# Designing a minibinder for THEM4

A tryptophan on a helix is the landmark of this site on acyl-coenzyme A thioesterase THEM4 from Rhodothermales. The site also includes several loops and a helical stretch where nonpolar side chains lie among charged ones.

Target sequence: MEPPTPDLLGLEPGWTPFDWGGHQVTRSFVSGEPDGDRLRVRYYTTDGGELAAKAWFGPGAEGPPGHAHGGAMAAVLDEAMGVAGWVAGHAVVAVRLVTDFVQMLPLGTVVRVETEVRAAEGRKVPVEARLVGPEGAVHARSEGLFVTLGGASMDQLREVVDRIR

Starting binder, 75 residues in three helices: GSMERFRRVRGQMGRILNPAEKAELSKEAQETLAEVKDLLRRAEETGDKELRERLLDEAEPLIMIMEMMEYLISR

Every structure here is predicted, and every binding outcome is computed from those structures rather than measured. Replacements are always in the binder, and each trial is compared with the current lead, initially the starting design.

## Trial 1

Problem: What follows from R to F at position 10 and I to D at position 63?

Solution: Predicted affinity falls sharply, and no reliable pose emerges. Binder R10, on helix 1, lay against target W20 and W86, and I63, on helix 3, against target L157 and R158. Burying aspartate beside leucine is plausibly costly, though either replacement could be responsible.

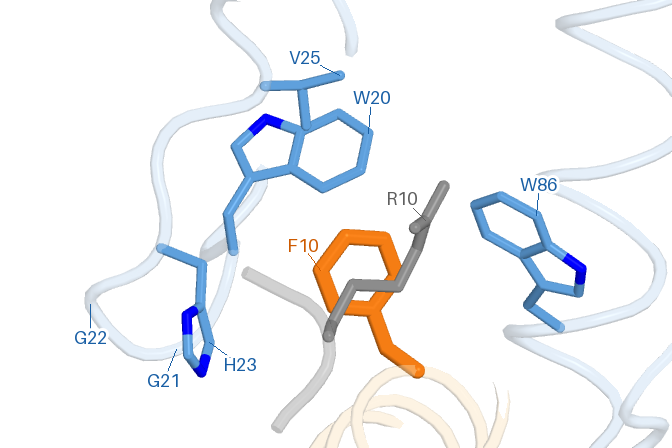
R to F at position 10 near target W20 and W86, with the old side chain gray, the new one orange and target residues blue. Only one of the repeated predictions is pictured each time, with dashes for its possible hydrogen bonds; only those that persist from model to model count as bonds in the text.

## Trial 2

Problem: How do E to V at position 60 and E to S at position 70 fare?

Solution: Predicted binding is much stronger, making this the current lead. On helix 3, E60 touched target V161 and paired with R165, but sat near the target's negative D162. Valine rests against target G89 and may relieve that repulsion. Position 70 only grazes the target before and after, and its share is unresolved.

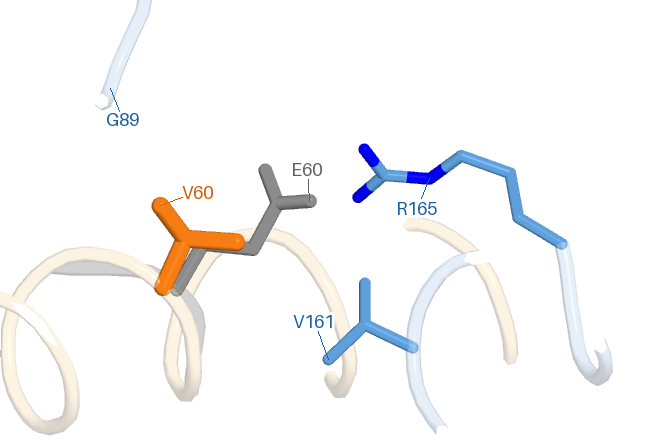
E to V at position 60, with target G89, V161 and R165.

## Trial 3

Problem: What about R to S at position 10 and M to A at position 13?

Solution: The predicted loss is large, and the pose uncertain. Binder R10 covered both target tryptophans and hydrogen-bonded to target Q24, while M13 brushed target Q24 and L149. The shorter side chains probably cannot reach these partners.

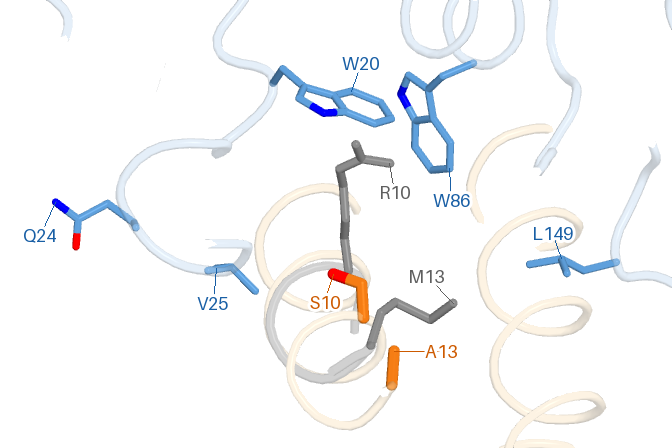
R to S at position 10 and M to A at position 13, with target W20, Q24, W86 and L149.

## Trial 4

Problem: What comes of M to E at position 3 and L to S at position 40?

Solution: Predicted binding is far weaker, with no dependable placement. Binder M3 only skimmed target D19, whereas L40, on helix 2, met target V160. Small, polar serine likely gives up that hydrophobic contact.

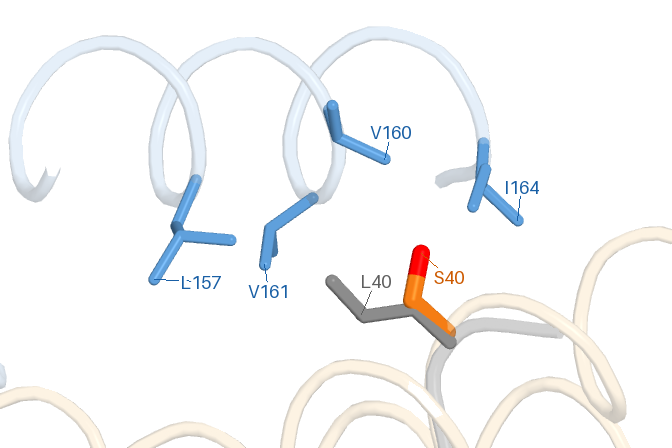
L to S at position 40, overlaid on the earlier pose near target V160.

## Trial 5

Problem: What follows from G to A at position 11, N to S at 18, D to E at 38 and K to P at 49?

Solution: Predicted affinity is essentially unchanged, so the current lead stays. Only G11 touched the target, faintly at H23, and none of the new residues makes a lasting contact.

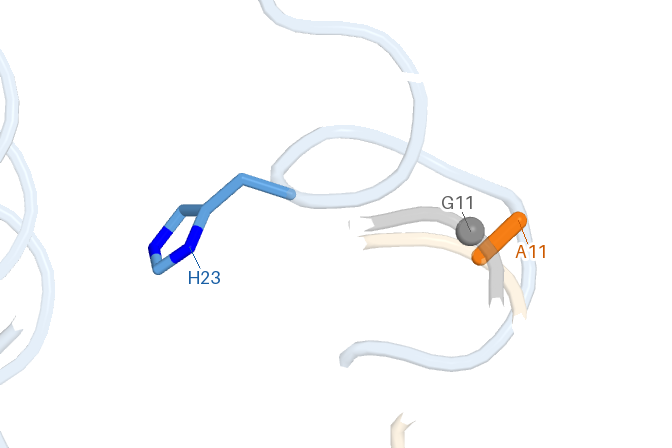
G to A at position 11, with target H23.

## Trial 6

Problem: How do M to Q at position 3, F to M at 6, R to Y at 10 and K to Q at 37 fare?

Solution: Predicted affinity rises, and all four carry forward. Binder Y10 loses arginine's hydrogen bond but keeps both tryptophan contacts and adds target V25 and T26. Its broad ring may explain the gain, though it is not tested alone. Binder M6 gives up phenylalanine's tryptophan contacts here, and Q3 and Q37 have no steady partners.

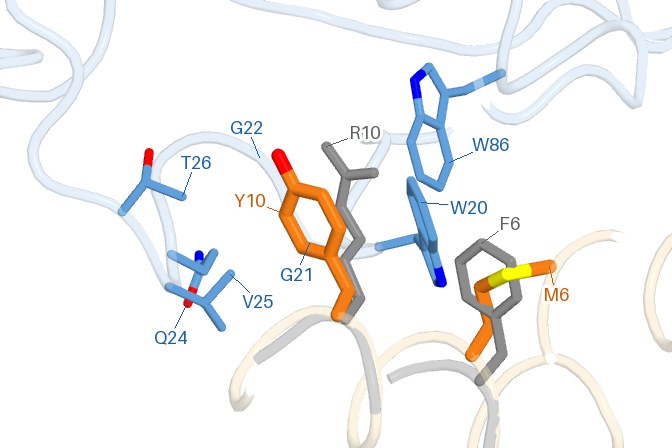
R to Y at position 10 and F to M at position 6, with target W20, V25, T26 and W86.

## Trial 7

Problem: What about R to E at position 7 and L to M at position 40?

Solution: The pair is computed to be strongly unfavorable, leaving the pose unresolved. Binder R7 grazed target D19, which could repel glutamate, and flexible methionine may fit target V160 less well than leucine.

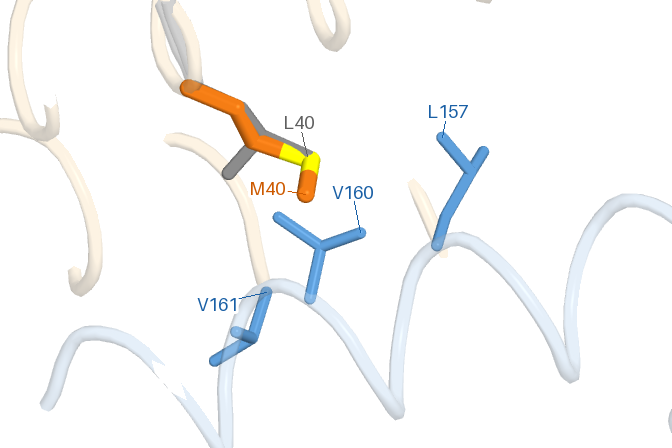
L to M at position 40, overlaid on the earlier pose near target L157, V160 and V161.

## Trial 8

Problem: What comes of A to F at position 29 and P to I at position 61?

Solution: A predicted gain makes this the current lead. On helix 2, F29 reaches target M154, where alanine had no steady contact, and binder L40 gains target I164. Aromatic rings pack well against methionine, a likely explanation, although I61 could help indirectly by removing a proline from helix 3.

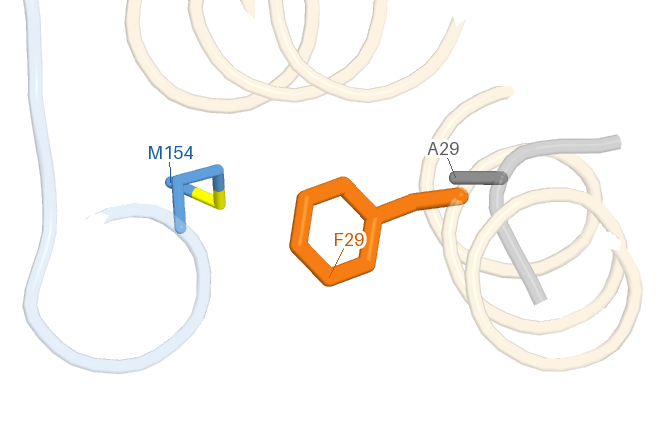
A to F at position 29, with target M154.

## Trial 9

Problem: What follows from L to E at position 56 and S to M at position 70?

Solution: Predicted affinity falls steeply, with no trustworthy pose. Binder L56 nestled against target V161, I164 and R165, a largely nonpolar patch that probably disfavors glutamate. Binder S70 only brushed target M154.

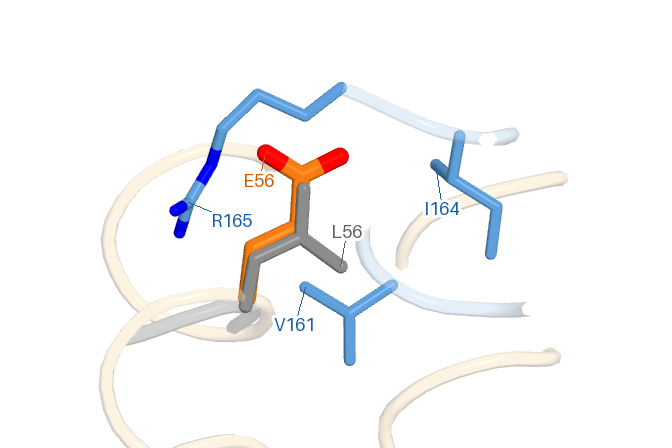
L to E at position 56, overlaid on the earlier pose near target V161, I164 and R165.

## Trial 10

Problem: How do R to Y at position 7 and E to R at position 67 fare?

Solution: Predicted binding is much weaker. Binder E67 lay against target G150 and M154 and formed a salt bridge with R158, so reversing its charge plausibly creates repulsion. The binder shifts: R67 merely grazes target I164, Y7 meets target V87, and Y10 loses target V25.

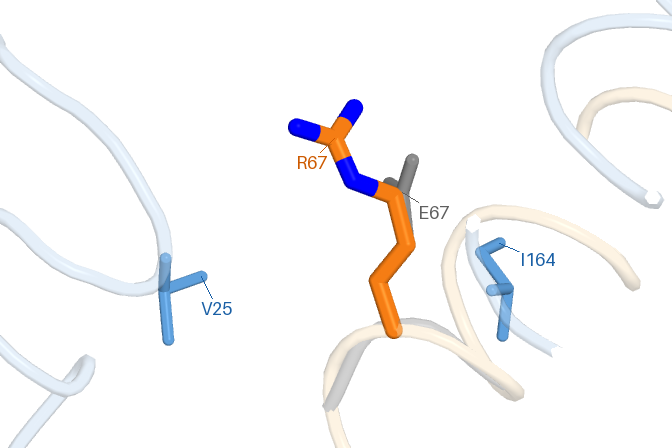
E to R at position 67, with the old binder overlaid on the new pose and target V25 and I164 drawn.

## Trial 11

Problem: What about Y to W at position 10 and M to K at position 64?

Solution: There is a large predicted loss. Binder W10 trades target V25 for H23, while K64 loses target A91 but hydrogen-bonds to the backbone of target W86. Contacts also form elsewhere, so contacts alone do not explain the result. Partly burying lysine's charge is one possible cost.

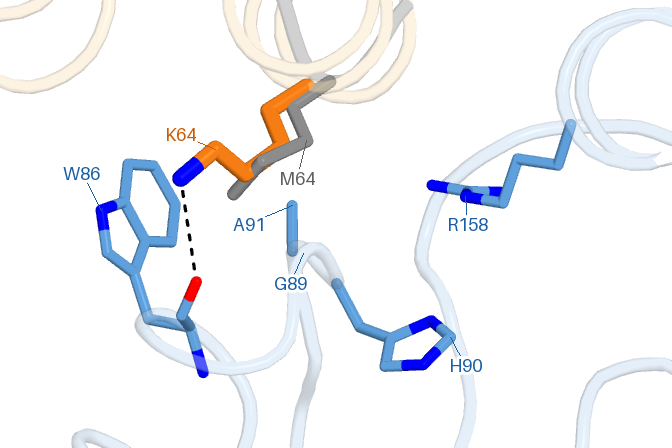
M to K at position 64, with target W86, G89, H90 and A91.

## Trial 12

Problem: What comes of Y to W at position 10, E to W at 44, I to V at 63 and M to V at 68?

Solution: Predicted affinity falls sharply, and the binder cannot be placed reliably. The valines may thin the packing of I63 on target M154, L157 and R158, and of M68 on target W86. The tryptophans might crowd target W20 and I164, which binder Y10 and E44 respectively touched.

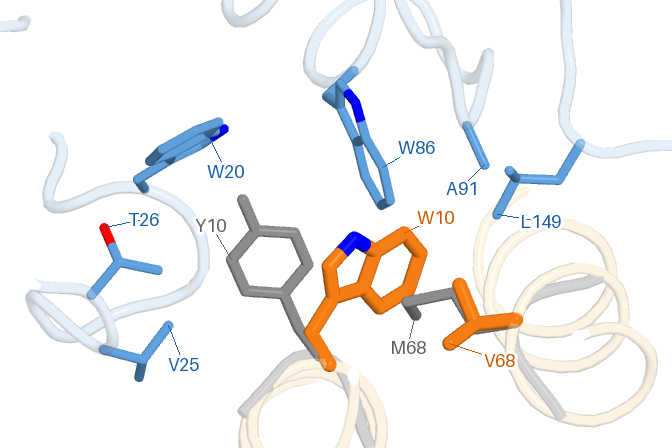
Y to W at position 10 and M to V at position 68, overlaid on the earlier pose near target W20 and W86.

## Trial 13

Problem: What follows from R to L at position 7, F to Y at 29, E to R at 53 and I to A at 63?

Solution: The set is computed to be highly unfavorable, with no convincing pose. Binder E53 paired with target R165, which arginine would likely repel, and alanine probably cannot fill the space of I63. Neither effect is separated from those of the other replacements.

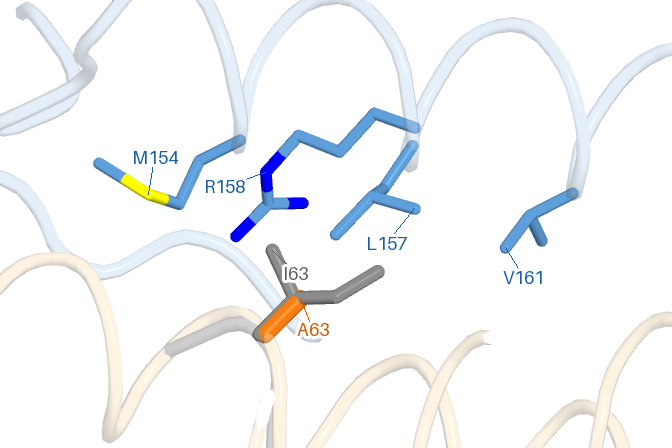
I to A at position 63, overlaid on the earlier pose near target M154, L157 and R158.

## Trial 14

Problem: How do Y to F at position 10 and L to A at position 56 fare?

Solution: Predicted binding is far weaker, and the pose doubtful. Phenylalanine keeps a ring for the target tryptophans, so lost leucine packing on target V161 and I164 seems the likelier cause, though tyrosine's hydroxyl may matter too.

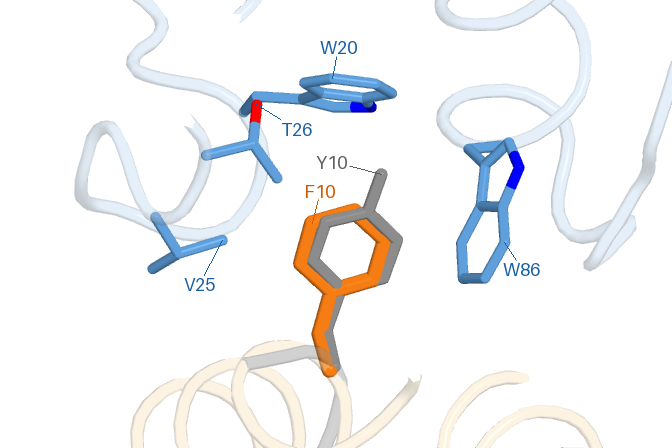
Y to F at position 10, overlaid on the earlier pose near target W20, V25 and W86.

## Trial 15

Problem: What about R to E at position 7, V to I at 36, A to V at 43 and R to A at 52?

Solution: The predicted loss is large, with no settled pose. Binder V36 met target L157, while R52 and, faintly, A43 met target I164. Added bulk on helix 2, lost arginine packing or the charge reversal at position 7 could each contribute.

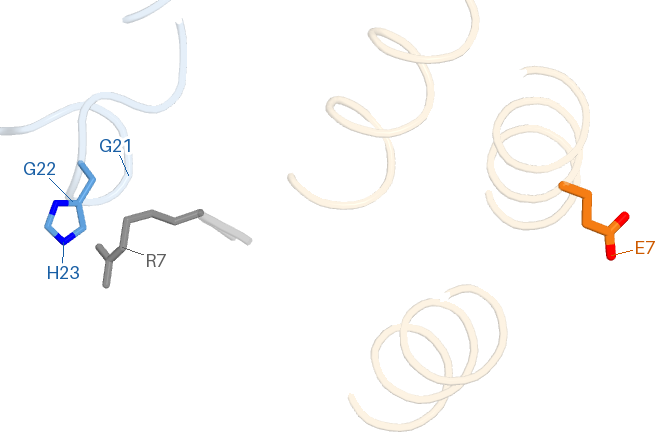
R to E at position 7, overlaid on the earlier pose near target G21, G22 and H23.

## Trial 16

Problem: What comes of E to N at position 53 and L to V at position 56?

Solution: Predicted affinity falls. Neutral N53 loses the salt bridge to target R165, and shorter V56 keeps target I164 and R165 but misses V161. New contacts, including binder L40 with target V161, apparently do not compensate.

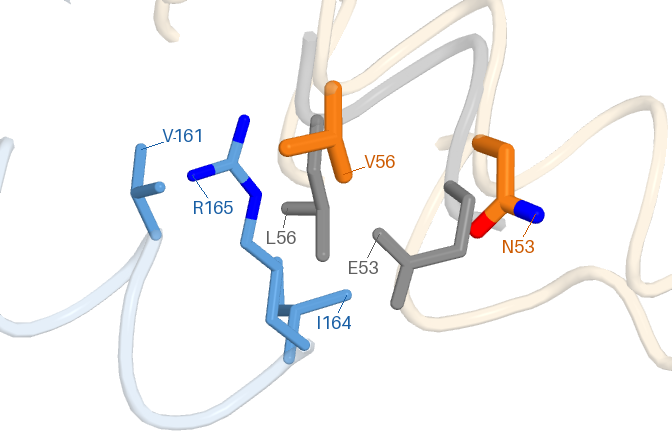
L to V at position 56 and E to N at position 53, with target V161, I164 and R165.

## Trial 17

Problem: What follows from R to L at position 7 and E to D at position 44?

Solution: Predicted binding is much weaker, without a credible pose. Binder R7 only skimmed target G21 and V25, and E44 leaned on target I164. These modest contacts do not readily explain so large a loss.

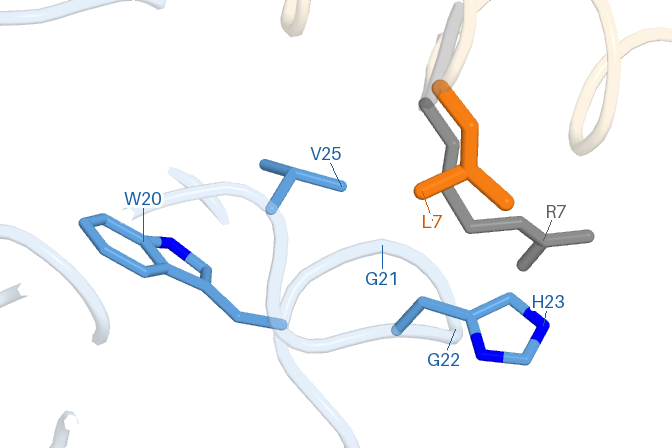
R to L at position 7, overlaid on the earlier pose near target W20, G21 and V25.

## What this target wants

The best design comes from trial 8 and carries the replacements of trials 2, 6 and 8. Its interface is confidently modelled, and its predicted binding is much stronger than the starting design's.

Final sequence: GSQERMRRVYGQMGRILNPAEKAELSKEFQETLAEVQDLLRRAEETGDKELRERLLDEAVILIMIMEMMSYLISR

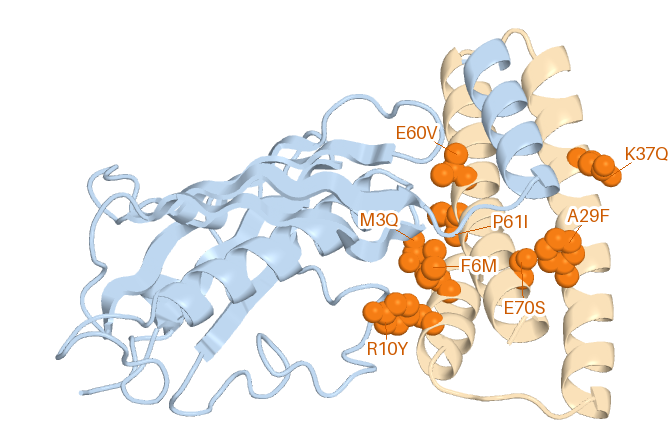
The final complex, with the target pale blue, the binder pale orange and side chains that differ from the start as orange spheres.

The predictions favor a broad nonpolar face, although every trial combines replacements, so individual preferences remain inferences. Tyrosine at binder position 10 covers target W20, V25 and W86, with methionines at 6, 64 and 68 also meeting W86 in the final model. Along target M154 to I164, the favored binder offers an aromatic ring at 29 and aliphatic side chains at 36, 40, 56, 60 and 63. Acidic binder residues complement the arginines: E53 and D57 for target R165, and E67 for target R158.

The predictions disfavor shortening binder L40, L56 or I63, placing charge at 56, 60, 63 or 64, and reversing the salt bridges. They also suggest keeping binder R7: despite its faint contacts, every variant replacing it shows a large predicted loss.